# A minibinder against ribosomal-protein-alanine N-acetyltransferase

The target was ribosomal-protein-alanine N-acetyltransferase from Acidobacteriota.

Target sequence: MTNVIRRAEERDVAALQHLQAATPGMPEWTPVHWLGLLSGDAIVVIAEADGEVAGYAVASLLRIPGEVVAELEAIVVASSHRRNGLGNGLLRYLLTEAQAAGAIRLMLEVRTGNGAAQALYRGLGFQEEGLRRRYYRDPVEDAMLMSLQFPQETVAEEKGPE

Starting binder: MSVLRSALLWGAYDAAKAARREGLTDVTLRLTYELVSDTEADARVLVFDDDDDDDDDNYPLELEFSVDLSGEDTFVIEDVKVVENPDYRRQ

Backbone model:
């Protein structure tokens, strides 16, 4: 199976909307909302498996005084393609793109009962920082707050042989 | 970095997101908190539009929340509320 991870384009909106609608618990973003994400500074990534869109991930950039951070808004892998590494591939691509855009970390929220997603995030180096009580609905559930801090370059104290 | 400082930063990110939903793109955030006990803080994040004048009382919105610090190396954010300033005057 050949997987391609790439930035989404306007031609992908119908496939993105289809996957979103097929995934329980995902927000139902309109085509206008998707086009807004693609035209702005959000990072929208798709995974293709054998020429079909099999997943997507969306991160937004938050610019606050003194720093830029990225937040994972959504990640979806089609049920027919799960456990094929697509979630890992989407996140790795997002991490690279977020860092290139100047973010110092990627943040996310996840249901405390979603062990599979938590294991994926921990495997990539995300660390738990805290909880947001009763954040989710249907059912009511806490959110685990996780982030991955990007490596910072260190300046060598001395250069060359001495 | 302290656990409380981490919770306040997550609150600041929430406030920045709330500002974006309201169409504010260039904002200044002012975080304040009060320790209610050894394990509990109440926090506020005031959101100022950088296009407004420097009036400390003229902000479009604030985020209010509580932080439970009773865990060892973690925090719990509770009772998050976005509050519009009824006296806000848009420039």
């Amino acid at each position: 199976m050949t997987n391609v991870i790439r930035r989404a384009e306007e031609r992908d909106v119908a496939a993105l909307q289809h996957l979103q609608a097929a995934t329980p618990g995902m927000p139902e973003w309109t085509p206008v909302h998707w086009l807004g994400l693609l035209s702005g500074d959000a990072i929208v990534v798709i995974a293709e498996a054998d020429g079909e869109v099999a997943g997507y991930a969306v991160a937004s950039l938050l610019r606050i005084p003194g720093e830029v951070v990225a937040e994972l808004e959504a990640i979806v892998v089609a049920s027919s393609h799960r456990r094929n590494g697509l979630g890992n591939g989407l996140l790795r691509y997002l991490l690279t793109e977020a860092q290139a855009a100047g973010a110092i970390r990627l943040m996310l929220e996840v249901r405390t009962g979603n062990g599979a997603a938590q294991a994926l995030y921990r495997g990539l180096g995300f660390q738990e920082e805290g909880l947001r009580r009763r954040y989710y609905r249907d059912p009511v559930e806490d959110a685990m707050l996780m982030s991955l801090q990007f490596p910072q370059e260190t300046v060598a104290e001395e250069k060359g042989p001495e | 970095m302290s656990v409380l400082r981490s919770a306040l930063l997550w609150g600041a990110y929430d406030a920045a997101k709330a500002a974006r939903r309201e169409g504010l793109t260039d904002v200044t955030l002012r975080l304040t908190y009060e320790l209610v006990s050894d394990t509990e803080a109440d926090a506020r994040v005031l959101v100022f539009d950088d296009d407004d004048d420097d009036d400390d009382d003229n902000y479009p919105l604030e985020l209010e929340f509580s932080v439970d610090l009773s865990g060892e190396d973690t925090f719990v954010i509770e009772d998050v509320k976005v509050v519009e300033n009824p006296d806000y005057r848009r420039q």

Binding was never measured; all structures and outcomes here were computed.

## The binder's first helix

The first mutant combined A16K, K17R, F75A and E78F. Binder Ala16 had grazed target Ile64, and Lys17 had paired with target Glu71 and Glu109. Binder Phe75 had packed against target Glu129, Gly130 and Leu145, while Glu78 paired with target Arg133. These edits probably left the binder holding on far less tightly. Lys16 reached target Leu61 and Leu62, but the Glu71 and Arg133 salt bridges vanished along with the phenylalanine's packing, and any of these losses could have mattered.

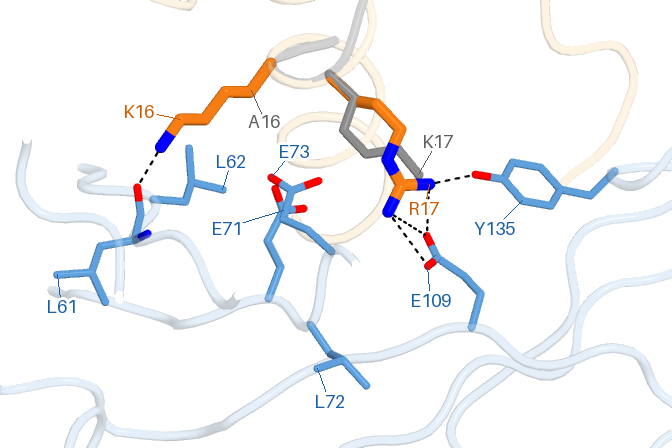
K17R and A16K near target Leu62, Glu71 and Glu109, with old side chains gray, new ones orange and target residues blue. Throughout, dashed lines are the polar contacts of just the one model drawn; the description keeps to bonds found in a majority of the models.

L9R replaced a helix leucine that had no steady target contact. Owing to this edit, the modelled complex strengthened, and the mutant became the running best. Arg9 formed a salt bridge with target Glu129 and lay against target Arg105. The new ion pair apparently outweighed the cost of bringing two positive charges together.

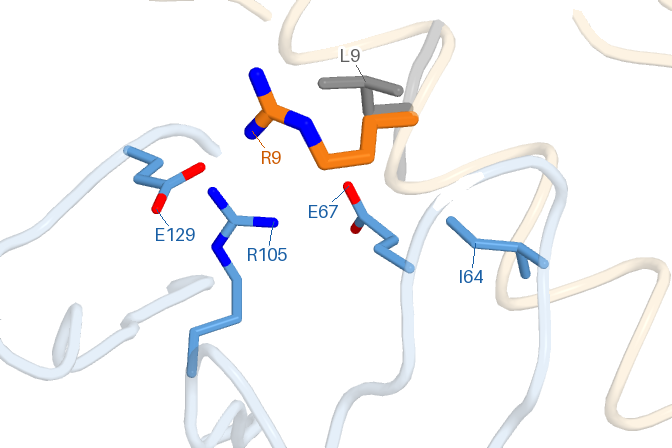
L9R with target Ile64, Glu67, Arg105 and Glu129.

D14E lengthened the binder aspartate that paired with target Arg132. In the model, it made the binder no more or less sticky, so Asp14 stayed. Glu14 kept the bridge and added packing on Arg132, but sat near the target's like-charged Glu109, perhaps cancelling any gain.

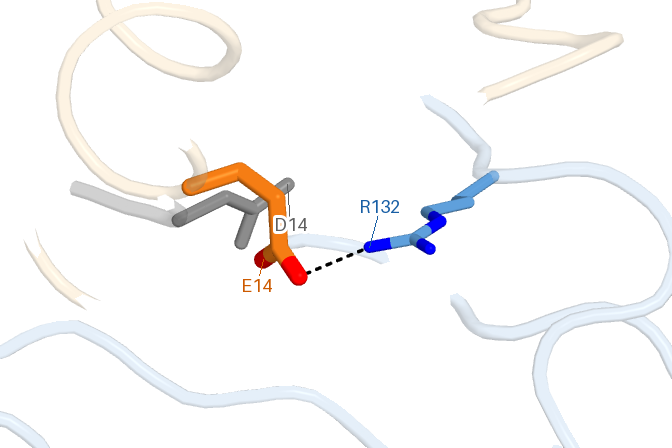
D14E beside target Arg132.

Next came A12N, Y13S, D14E and I77A. Binder Ala12 had made no steady contact, whereas Tyr13 covered target Leu62, Ile64, Val69 and Met107. Asp14 had paired with target Arg132, and Ile77 made backbone hydrogen bonds to target Leu131 and Arg133. With these edits, the predicted binding was weaker than the running best's. The backbone bonds survived, but of the four hydrophobic partners Ser13 kept only Met107. Since D14E alone was neutral, that uncovered patch was a plausible cause.

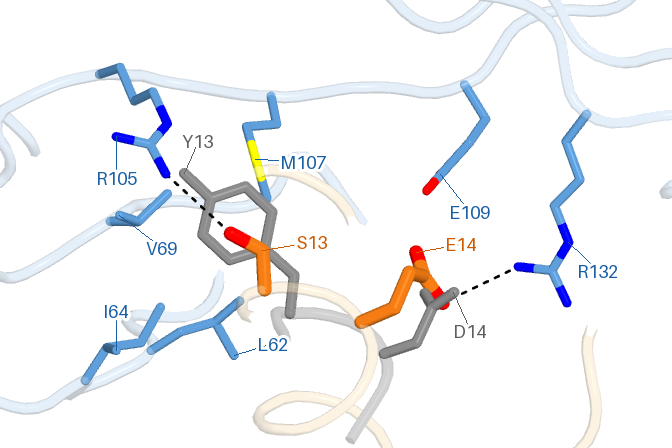
Y13S and D14E with target Leu62, Ile64, Val69, Met107 and Arg132.

Y13H, R20K, L29T and I77V revisited the binder's Tyr13 and Ile77, along with Arg20, which brushed target Ser60 to Leu62, and Leu29, which rested on target Ile64. The binder probably bound much less tightly as a result. His13 kept target Leu62 and Met107 but lost Ile64, Val69 and the tyrosine's hydrogen bonds, and Thr29 lost contact altogether. Withdrawing two side chains from Ile64 may have been costly.

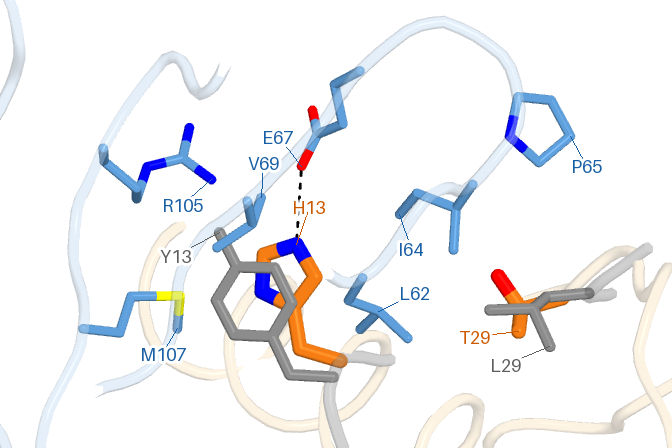
Y13H and L29T around target Leu62, Ile64, Val69 and Met107.

The next mutant carried S6I, Y13L, F48Y and E64K. Binder Ser6 had hydrogen-bonded to target Glu129, and Tyr13 to target Glu67 and Arg105; binder Phe48 and Glu64 had no steady contacts. Owing to these edits, the predicted complex strengthened, and all four were carried forward in the new running best. Ile6 packed on target Glu129, and Leu13 on target Leu62, Glu71 and Met107. The binder's Arg9 now also reached target Ile64, Glu67 and Met107. The smaller leucine may have made room for it, though no edit was tested separately.

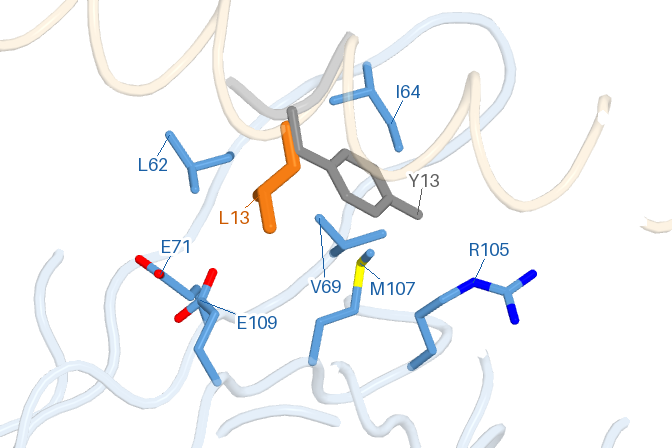
Y13L among target Leu62, Ile64, Glu71 and Met107.

I6R, R9K, D14A and E78R altered the binder's Ile6, lying on target Glu129, and three salt-bridging residues: Arg9 (to target Glu67 and Glu129), Asp14 (to Arg132) and Glu78 (to Arg133). In the model, the binder was about as sticky as before, and the running best stood. Lys9 retained the Glu67 bridge, while the other three bridges disappeared, suggesting that they were dispensable in this combination.

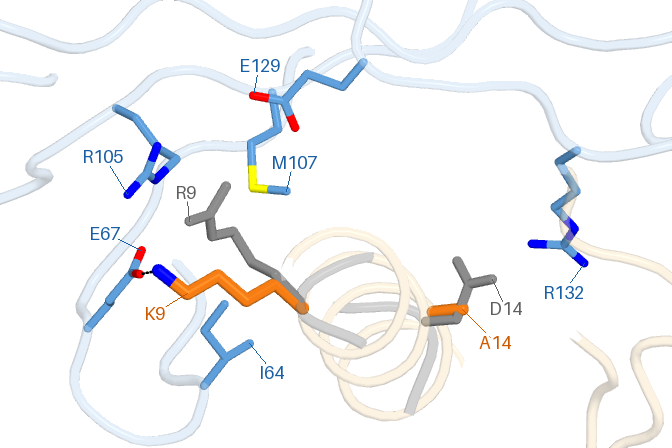
R9K and D14A with target Glu67, Arg105, Glu129 and Arg132.

## Around the target's Ile64 and Pro65

L29D put a charge in the binder's first strand, where leucine had packed on target Ile64 and Pro65. With this edit, the binder was predicted to bind less tightly. Asp29 touched only Pro65, and the binder's Leu31 lost its hold on that proline. A carboxylate likely made a poor cover for this nonpolar spot.

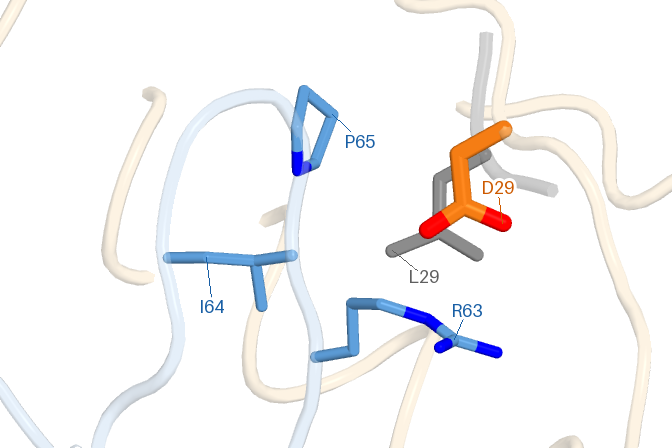
L29D beside target Arg63, Ile64 and Pro65.

R9T, A12E, L31G and V80E changed the binder's widely connected Arg9, together with Ala12, Leu31 and Val80, which had touched target Ile64, Pro65 and Arg132, respectively. They probably left the binder gripping less tightly. Thr9 only grazed the target and Gly31 made no steady contact. A new salt bridge from Glu80 to target Arg132 apparently could not compensate.

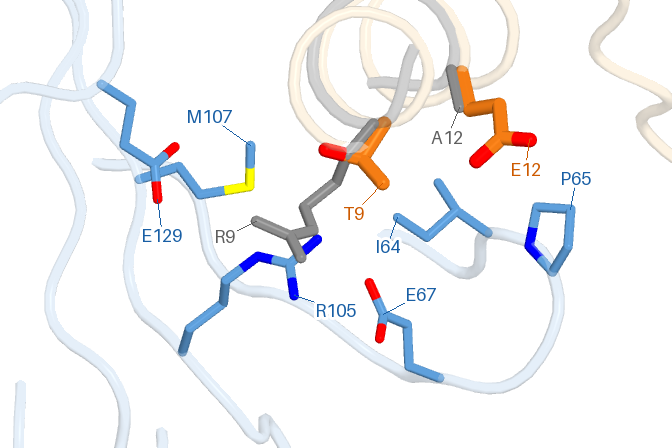
R9T and A12E near target Ile64, Pro65, Glu67 and Arg105.

I6R, R9M, R20D and E78K followed. The binder's Ile6, Arg9 and Glu78 had their earlier contacts, and Arg20 had engaged target Asp41 and the Leu61 backbone. Owing to these edits, the computed complex weakened. Met9 packed on target Ile64 and Glu67 without salt bridges, and Asp20 made no steady contact. Because Arg6 and a positive residue at 78 had been tolerated earlier, positions 9 and 20 were the likelier causes.

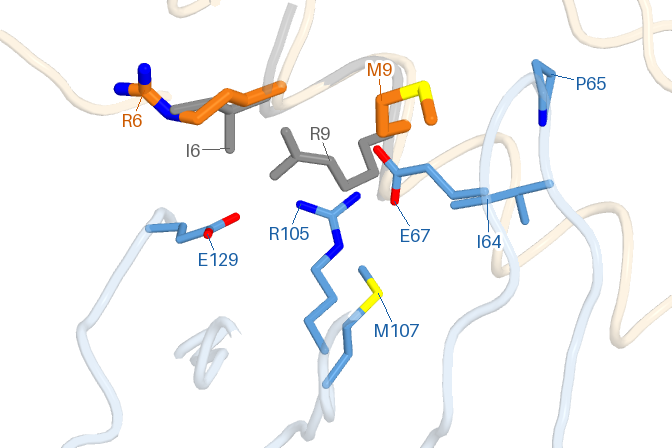
R9M and I6R with target Ile64, Glu67, Arg105 and Glu129.

A12Y, R20H, L29M and E78L replaced binder Ala12 and Leu29, both on target Ile64, and Arg20 and Glu78, paired with target Asp41 and Arg133. In the model, stickiness hardly changed, and the edits were not kept. Tyr12 and Met29 both covered target Ile64 and Pro65, consistent with a preference for nonpolar packing there. The bridges from binder positions 20 and 78 were lost at no evident net cost.

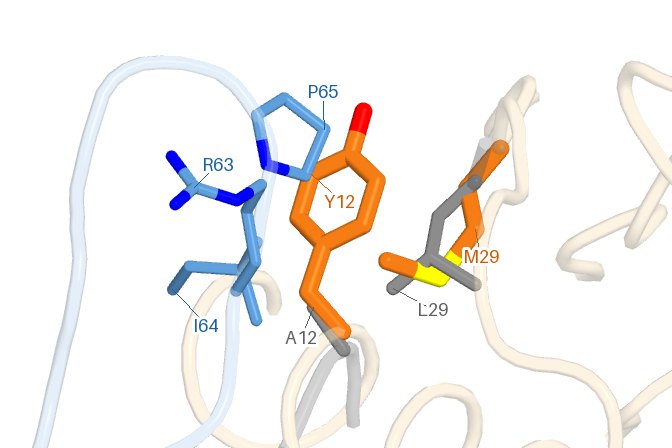
L29M and A12Y beside target Arg63, Ile64 and Pro65.

## The target's sheet and the binder's periphery

I6T, L13Y, D14M and F75P touched both of the binder's main contact segments. Ile6 had lain on target Glu129, Leu13 on Leu62, Glu71 and Met107, Asp14 against Arg132, and Phe75 on Glu129, Gly130 and Leu145. With these edits, the binder was predicted to bind about as tightly, leaving the running best unchanged. Tyr13 kept the leucine's partners and hydrogen-bonded to target Glu109, while Met14 packed on Arg132. Pro75 preserved the backbone bond to target Leu131, suggesting that the phenyl ring was not essential.

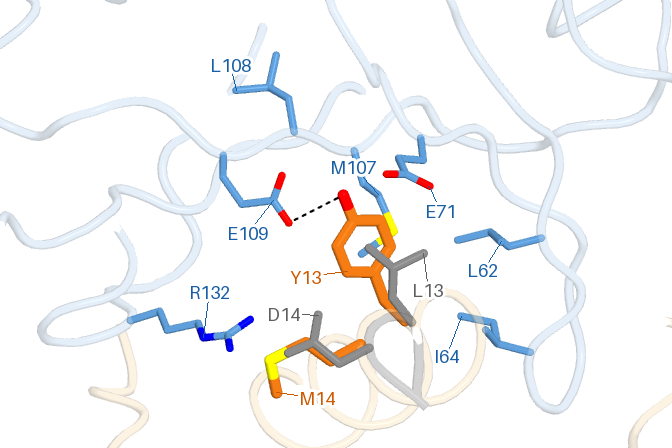
L13Y and D14M with target Leu62, Glu71, Met107, Glu109 and Arg132.

Q91N shortened the binder's C-terminal residue, which had no steady target contact. It probably left binding just as tight and was not retained. Asn91 likewise stayed clear of the target.

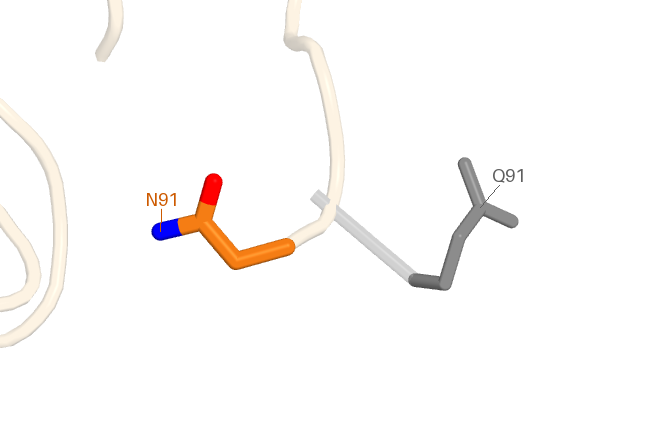
Q91N, with no target residue close enough to be drawn.

W10E, D14Y, V76M and V80Q came next. Binder Trp10 had packed on target Met107, Leu108, Glu109, Leu145 and Met146 and hydrogen-bonded to Glu129. Asp14, Val76 and Val80 had contacted the target's Leu131 to Arg133 stretch. Owing to these edits, the modelled complex weakened greatly. Glu10 paired with target Arg105, but kept only Leu145 for packing and sat near like-charged Glu129. The other three positions still contacted the target, making the lost tryptophan the leading suspect.

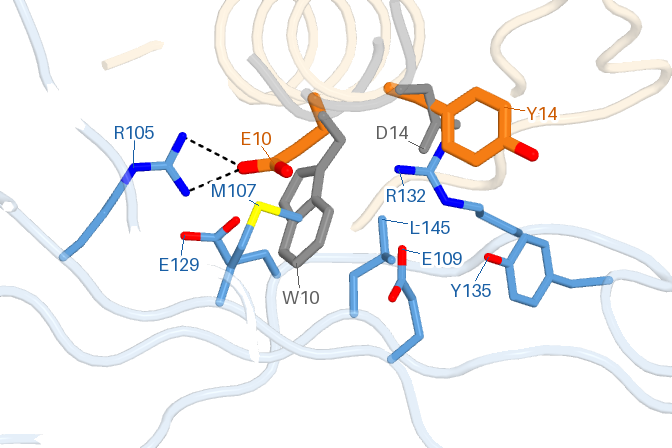
W10E and D14Y with target Arg105, Met107, Glu129, Arg132 and Leu145.

R9Y, A12W, L13Y and T74N replaced the binder's Arg9, bridged to target Glu67 and Glu129; Ala12, on Ile64; Leu13, on Leu62, Glu71 and Met107; and Thr74, grazing Glu129 and Gly130. In the model, they made the binder far less sticky. Tyr13 packed well, but Tyr9 and Trp12 scarcely reached the target, and binder Trp10 lost target Leu108 and Glu109. Losing the arginine while crowding the helix with aromatic rings may have unseated it.

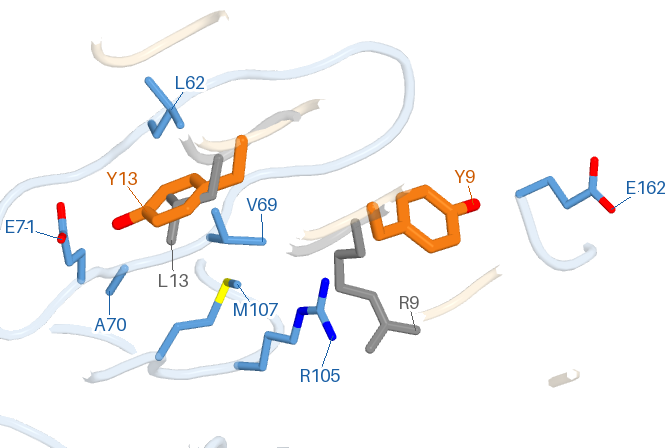
L13Y and R9Y near target Leu62, Val69, Glu71, Arg105 and Met107.

## What the target wants from a binder

The best design carried S6I, L9R, Y13L, F48Y and E64K. Its predicted binding was far better than the starting design's, with a confidently modelled interface.

Final binder: MSVLRIALRWGALDAAKAARREGLTDVTLRLTYELVSDTEADARVLVYDDDDDDDDDNYPLELKFSVDLSGEDTFVIEDVKVVENPDYRRQ

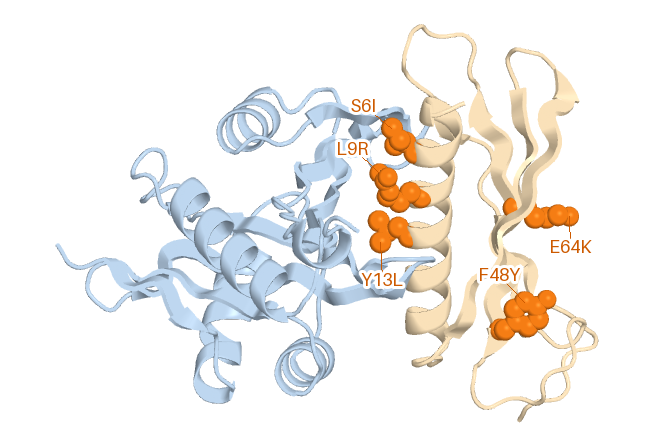
The final complex, with the target pale blue, the binder pale orange and side chains that differ from the start as orange spheres.

The predictions favored a helix laid across the target's sheet, with binder Trp10 on target Met107 and Leu145, and leucine or tyrosine at 13 over target Leu62 and Met107. Binder position 9 suited a long positive side chain reaching target Glu67 or Glu129; arginine there was the only gain isolated by a single edit. Position 29 suited leucine or methionine against target Ile64 and Pro65. Binder Lys17 paired with target Glu71 and Glu109, and the backbone of binder residues 75 and 77 bonded to target Leu131 and Arg133. Positions 6, 14 and 78 tolerated varied side chains.

The predictions argued against aspartate at binder position 29. Less directly, since these came in combined edits, they disfavored replacing Trp10 with an acid, putting serine or histidine at 13, and giving up the positive charge at 9.